Target, a DUF6984 domain-containing protein from Mesorhizobium: MAIVLPLETEVLNELRLELLKFLSDHSGLSVPAAVSFTKMDDGDMGSFEAVAVGHSLTTKARLISDFAYTDVDGMGVLVSAFSDGHVISAVDFWRYDFGPILSFPEAKDLEAR

Starting binder, a nanobody (VHH): QVQLQESGGGLVQPGGSLRLSCAASGFTFSDAGLSWVRQAPGEGREWVSSISPGGGDAWYADSVKGRFTIARDNVKNTLYLLMDSLKSDDTAVYYCAKTSLPIGRKREIYWGQGTQVTVSS

Residues are numbered sequentially along each chain, not by an antibody scheme. The site on the target includes strands bearing Met75, Phe82, Asp92 and Trp94, and a loop bearing Tyr96, Asp97 and Phe98. The nanobody meets that loop through framework Trp47 and parts of its CDRs, while CDR3 also reaches over the strands toward target Met40 and Ser47.

All structures and outcomes here come from computation, and none from experiment. Each trial edits the best design so far, called the parent sequence, and is compared with it.

Trial 1. What does I103F do in CDR3?

Prediction: I103F ranks about level with the parent sequence and is not kept. Binder Ile103 has no steady partner, whereas the larger phenylalanine lies against target Ala61 and Phe82. Other contacts form too, but binder Thr99 and Arg107 stop packing against target Trp94, so gains and losses may cancel.

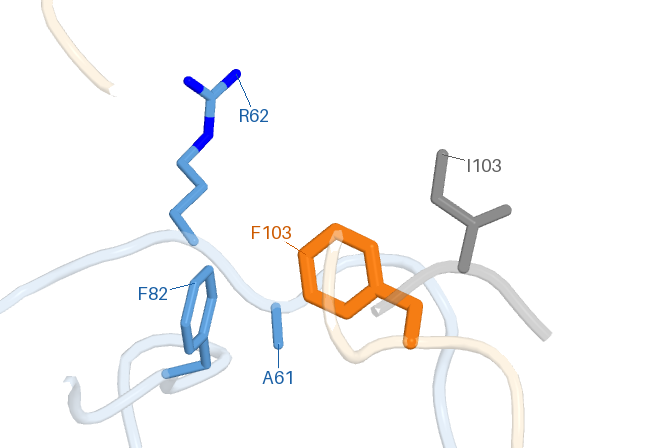
I103F beside target Ala61, Arg62 and Phe82, with the old side chain gray, the new one orange and target residues blue. Here and below, any dashes link polar atoms that lie close in one sampled model; only those that persist from model to model count as bonds in the text.

Trial 2. How does S50L fare in CDR2?

Prediction: S50L ranks far worse. Binder Ser50 rests against target Tyr96 and hydrogen-bonds to its backbone. The variant has no reliable modelled position, so the cause must be inferred: leucine lacks the hydroxyl and may be too bulky this close to the loop.

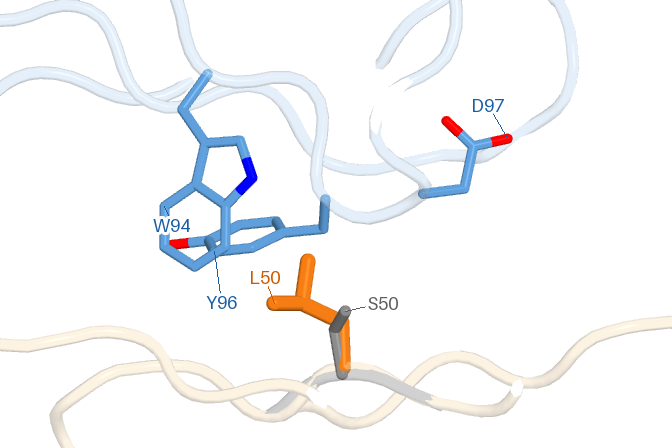
S50L laid onto the parent's pose, near target Trp94, Tyr96 and Asp97.

Trial 3. What follows from T99D in CDR3?

Prediction: With T99D the design ranks far worse and cannot be placed with confidence. Binder Thr99 normally touches target Trp94. Aspartate replaces a partly nonpolar side chain with a charged one, which probably suits that aromatic neighbour less well.

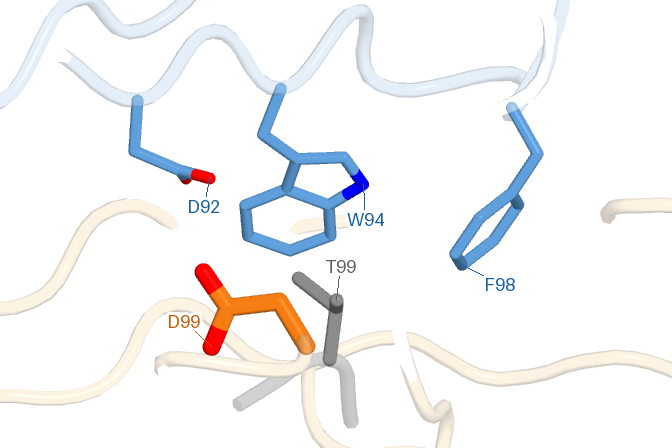
T99D with target Asp92, Trp94 and Phe98.

Trial 4. What is the effect of R107H in CDR3?

Prediction: R107H ranks far worse. Binder Arg107 forms a salt bridge with target Asp92, hydrogen-bonds to Ser47 and the Phe93 backbone, and leans on Trp94. Histidine is shorter and mostly neutral, so it likely cannot sustain this network. No dependable pose emerges.

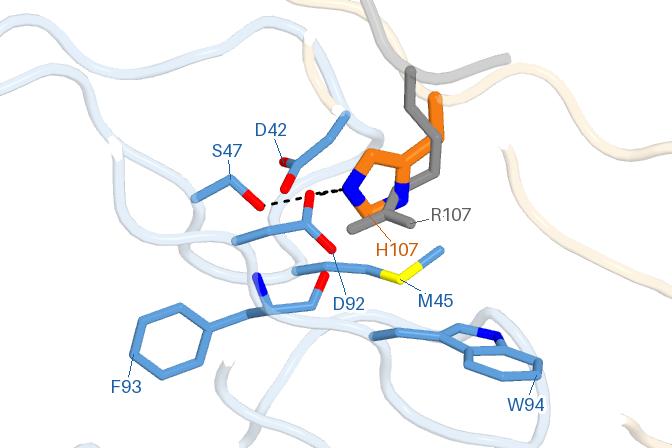
R107H among target Asp42, Met45, Ser47, Asp92, Phe93 and Trp94.

Trial 5. What happens with G33F + S50G + S52I + W59Y across CDR1 and CDR2?

Prediction: The combination ranks worse. Binder Phe33 and Ile52 both reach target Trp94, and Tyr59 hydrogen-bonds to target Arg113 while staying against Tyr96. However, binder Gly50 loses the bond to the target's Tyr96 backbone, and position 59 gives up target Gly74, Met75 and Gly76. The added packing seemingly fails to repay these losses, though no single edit can be blamed.

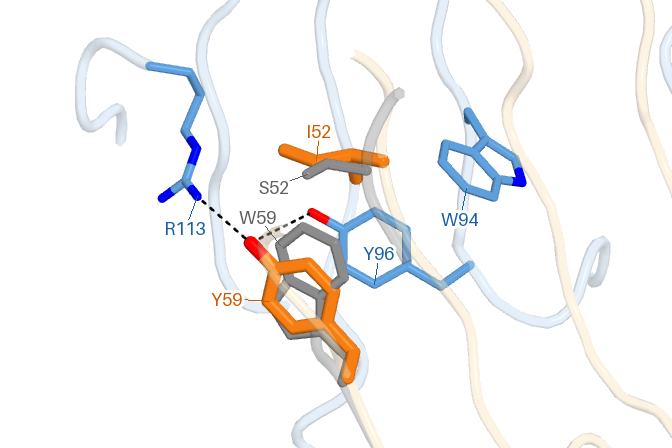
W59Y and S52I near target Trp94, Tyr96 and Arg113, with the old binder laid onto the new pose.

Trial 6. Where does W59I + T99E + L101S + R105D leave the design?

Prediction: It ranks far worse, with no trustworthy pose. In the parent sequence, Trp59 covers target Met75, Gly76 and Tyr96, Thr99 meets target Trp94, Leu101 meets target Phe82, and Arg105 pairs with target Glu49. The edits shrink nonpolar side chains, add a charge beside an aromatic ring and reverse another in a salt bridge; any of these could contribute.

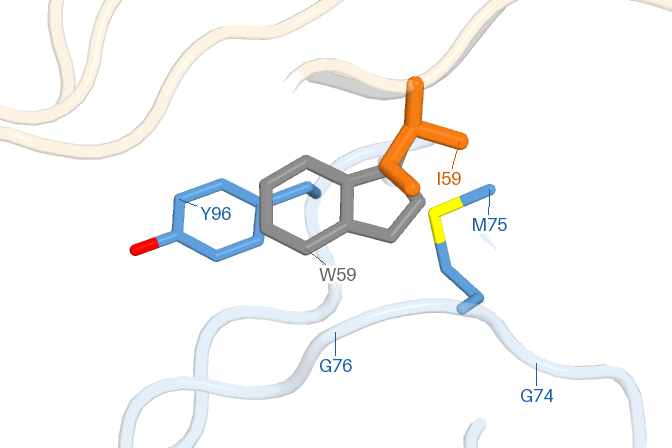
W59I laid onto the parent's pose, beside target Gly74, Met75, Gly76 and Tyr96.

Trial 7. How does the design respond to R107D?

Prediction: R107D ranks far worse, and its placement is uncertain. A short, negative side chain replaces the binder arginine that pairs with target Asp92. Attraction plausibly turns to repulsion, especially with target Asp41 and Asp42 nearby.

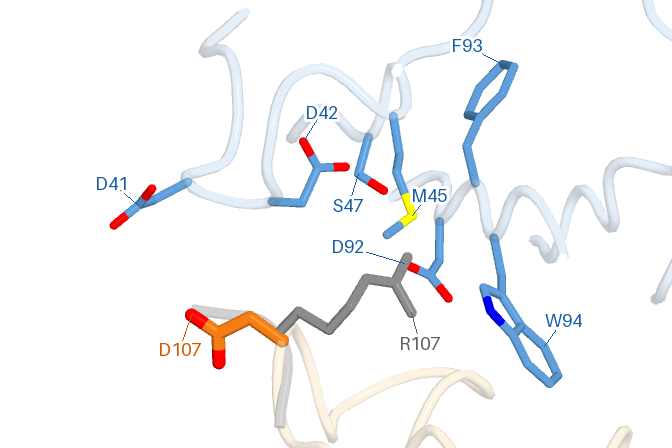
R107D laid onto the parent's pose, near target residues including Asp41, Asp42, Ser47 and Asp92.

Trial 8. What does S50T change?

Prediction: S50T ranks worse. Threonine keeps a hydroxyl that could bond to the target's Tyr96 backbone, as binder Ser50 does, but adds a branching methyl group. That may be awkward here, although the pose is too uncertain to show it.

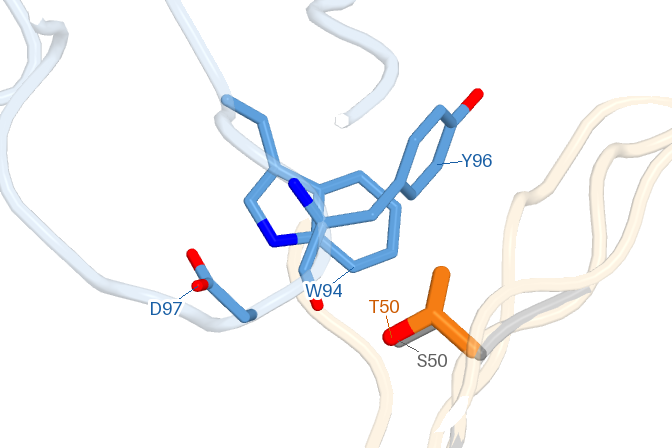
S50T laid onto the parent's pose, beside target Trp94, Tyr96 and Asp97.

Trial 9. What comes of S35R + W59S?

Prediction: This pair ranks far worse and yields no convincing complex. Binder Ser35, in CDR1, sits against target Phe98, where arginine may not fit. Serine at binder position 59 removes the broad ring that spans target Met75, Gly76 and Tyr96. The effects cannot be separated.

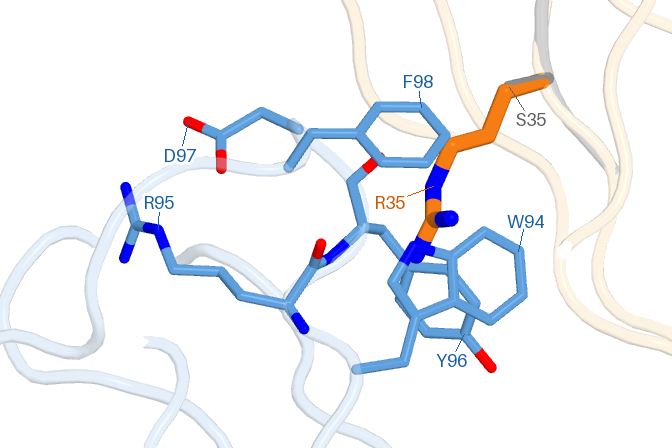
S35R laid onto the parent's pose, alongside target Trp94 through Phe98.

Trial 10. How does S35M + R107G compare?

Prediction: It ranks worse, without a well-defined pose. Methionine adds bulk beside target Phe98, and glycine removes the side chain that reaches target Ser47 and Asp92. This agrees with the other replacements of binder Arg107, but S35M may also play a part.

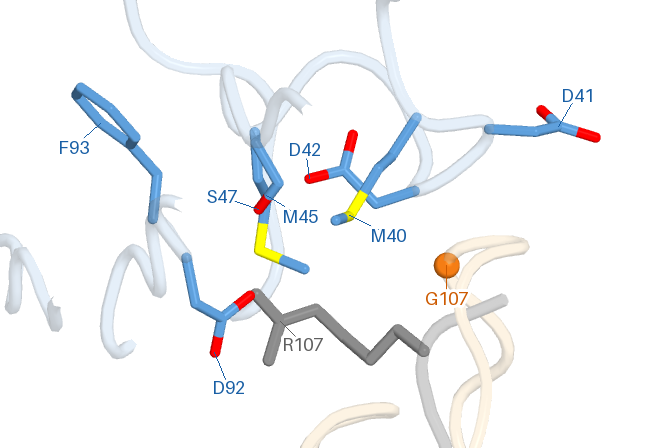
R107G with target residues including Met40, Asp42, Ser47, Asp92 and Phe93.

Trial 11. What does K106T do in CDR3?

Prediction: K106T ranks worse. Binder Lys106 has no lasting target contact, and threonine only grazes target Asp41. Binder Trp47 gains packing with target Tyr96, while binder Arg107 loses it with target Trp94. Removing a positive charge near an acidic loop may matter, but the contacts give no clear explanation.

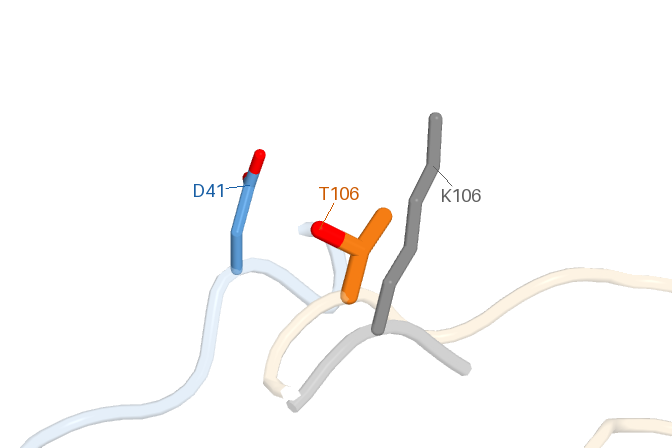
K106T beside target Asp41.

Trial 12. What is the result of S50T + S52R in CDR2?

Prediction: Together they rank worse. Binder Thr50 keeps the bond to the target's Tyr96 backbone and adds contact with Trp94, while binder Arg52 forms a salt bridge with target Asp66 and lies along Arg113. Yet binder Trp47 leaves target Phe98, and binder Trp59 leaves target Met75 and Gly76. The new salt bridge apparently does not compensate.

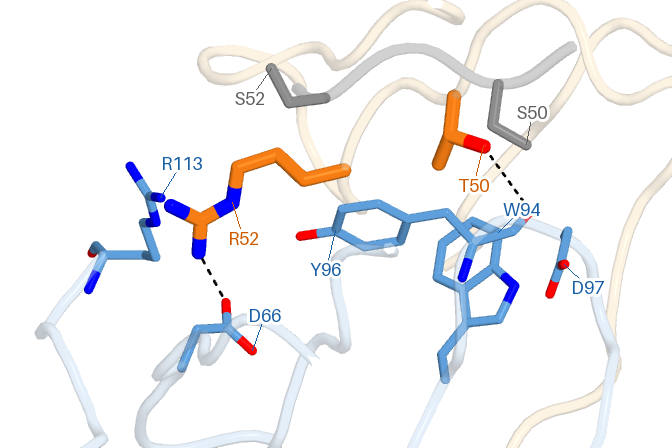
S50T and S52R with target Asp66, Trp94, Tyr96, Asp97 and Arg113.

Trial 13. How does D57G fare in CDR2?

Prediction: The D57G variant ranks worse. Binder Asp57 only brushes target Arg113, and glycine has no regular partner. Contacts shift elsewhere, with binder Trp47 losing target Phe98 and binder Arg107 losing target Trp94. A looser CDR2 or a lost charge attraction could be responsible.

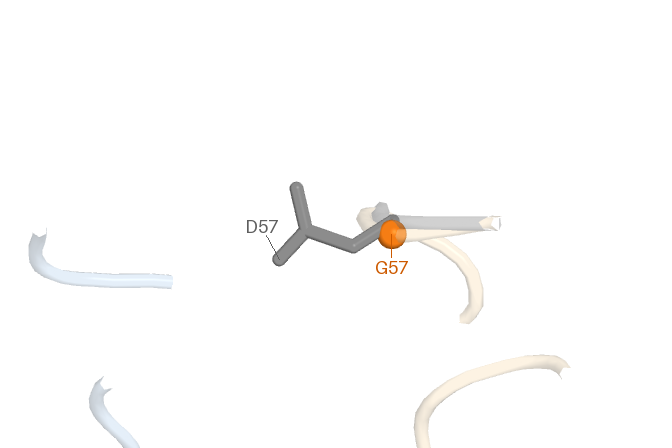
D57G with the old binder laid onto the new pose and no target residue close enough to draw.

Trial 14. What happens with T99D + L101Q + P102H + I109L in CDR3?

Prediction: The set ranks worse. Binder positions 99, 101 and 109 still meet target Trp94, Phe82 and Phe98 respectively, so Asp99 does not always prevent a pose. Binder Pro102 nestles against target Met40, Phe82 and Asp92, whereas histidine merely skims Asp92. That loss is a plausible cause, though it is not tested alone.

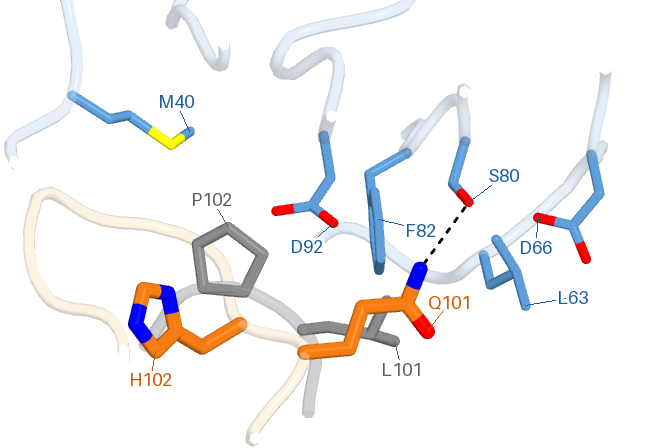
P102H and L101Q with target residues including Met40, Phe82 and Asp92.

Trial 15. What follows from S30R + G55D + G56S + I103F?

Prediction: This combination ranks better and becomes the parent sequence. Unlike the glycine it replaces, binder Ser56 hydrogen-bonds to target Arg113, and nearby binder Pro53 now meets target Leu78. Binder Trp47 and Ser50 gain packing with target Tyr96 and Trp94 respectively. The other edited positions have no persistent contact before or after. Since I103F alone makes little difference, the CDR2 changes are a reasonable explanation, but the credit belongs to the group.

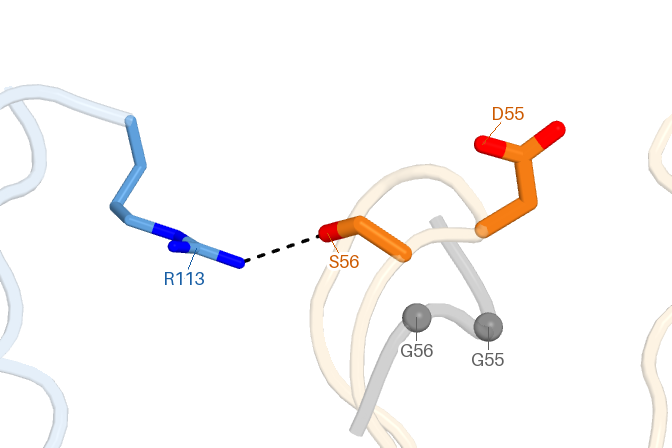
G56S and G55D near target Arg113.

Trial 16. What is the effect of G33P in CDR1?

Prediction: G33P ranks better and is carried forward. Binder Gly33 scarcely reaches target Trp94, whereas proline fits against Leu78, Trp94 and Tyr96. Its compact ring probably fills a nonpolar gap and may stiffen CDR1. Binder Val37 and Ile109 also pick up target Phe98 and Trp94 respectively, although binder Ser50 and Arg105 lose packing with target Trp94 and Glu49.

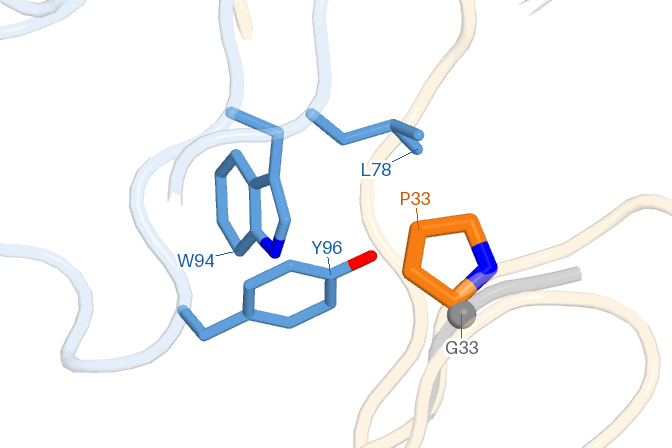
G33P with target Leu78, Trp94 and Tyr96.

Trial 17. Where does D31M + P33M + S35I + W59I leave the design?

Prediction: It ranks far worse than the new parent sequence and has no reliable pose. Binder Asp31 is only marginally involved, near target Leu63 and Asp66. The other edits remove the proline against target Trp94, add bulk beside Phe98 and take away the ring over Met75. Hydrophobic character alone seems a poor substitute for shape.

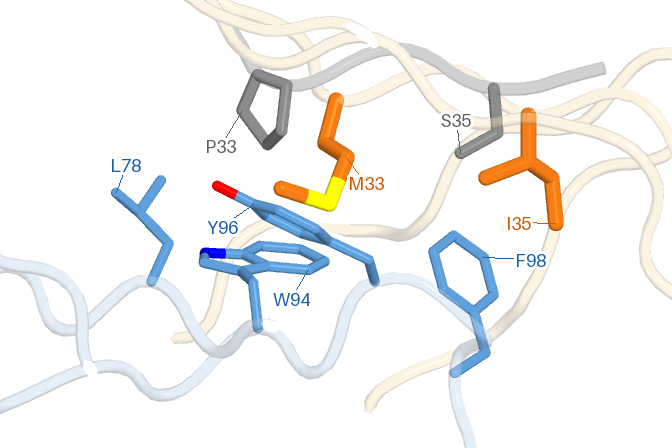
P33M and S35I with target Leu78, Trp94, Tyr96 and Phe98.

Trial 18. How does F103V + G104S compare in CDR3?

Prediction: The ranking is essentially unchanged, so the parent sequence stays. Binder Phe103 lightly touches target Ala61, and valine finds no steady partner. Binder Ser104, like the glycine before it, just grazes target Glu49. Such faint contacts probably leave little to lose.

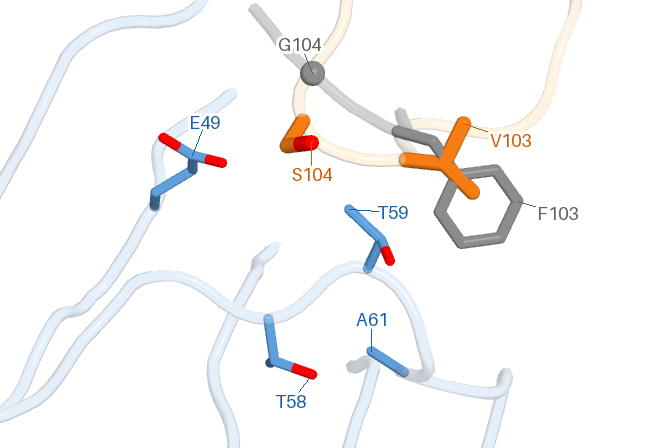
F103V and G104S near target Glu49, Thr58, Thr59 and Ala61.

Trial 19. What comes of D31L + G104P?

Prediction: The pair ranks better and is kept. Binder Leu31 makes no sustained contact, and Pro104 trades glycine's faint contacts with target Met40 and Glu49 for an equally faint one with Thr59. Neighbouring binder Phe103 now rests on target Met40, while binder Ile109 loses target Trp94. Proline may shape CDR3 favorably, but direct contacts explain little, and neither edit is isolated.

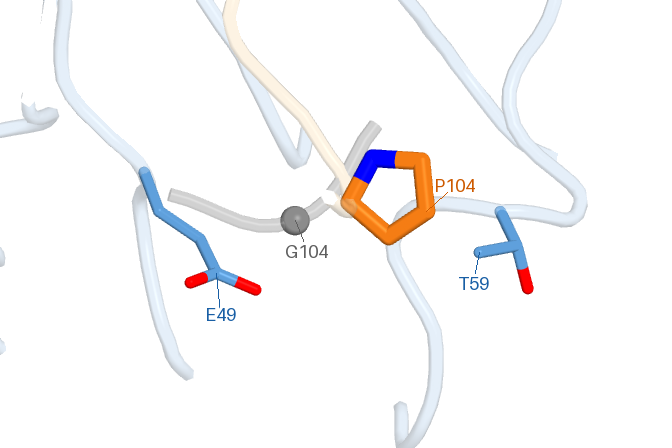
G104P near target Glu49 and Thr59.

The best design overall is that of trial 19, which carries S30R + D31L + G33P + G55D + G56S + I103F + G104P. It ranks far better than the start, and its interface is predicted with confidence.

Final sequence: QVQLQESGGGLVQPGGSLRLSCAASGFTFRLAPLSWVRQAPGEGREWVSSISPGDSDAWYADSVKGRFTIARDNVKNTLYLLMDSLKSDDTAVYYCAKTSLPFPRKREIYWGQGTQVTVSS

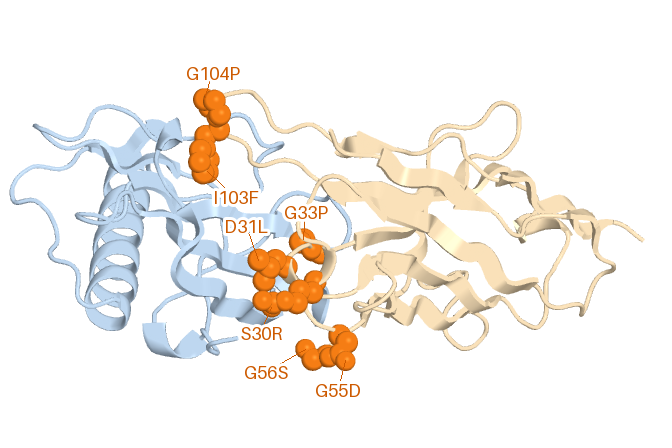
The whole final complex, with the target pale blue, the binder pale orange and side chains that differ from the start as orange spheres.

The predictions favor a binder that fits closely around target Trp94, Tyr96 and Phe98. On the binder, that means a compact proline at 33, small serines at 35 and 50, and broad tryptophan rings at 47 and 59, with Trp47 and Ser50 bonding to the target's Tyr96 backbone. Single edits support Pro33 and Ser50; the case for the others rests on contacts or combined edits.

In CDR3, they favor the long, positive Arg107 facing target Asp92 and Ser47, the uncharged Thr99 beside target Trp94, and nonpolar residues at 101 to 103 over target Met40 and Phe82. Position 103 tolerates several nonpolar side chains, and proline at 104 is favored in company with Leu31. In CDR2, the final model surrounds target Arg113 with polar partners: binder Ser52, Ser56 and the Pro53 backbone hydrogen-bond to it, and Asp57 supplies a salt bridge.

The predictions disfavor replacing binder Arg107, enlarging Ser50, putting an acid at 99, and combinations that remove Trp59 or Pro102. They also caution against treating lightly engaged residues such as Asp57 and Lys106 as free to change, and against gaining new contacts at the cost of the existing aromatic packing.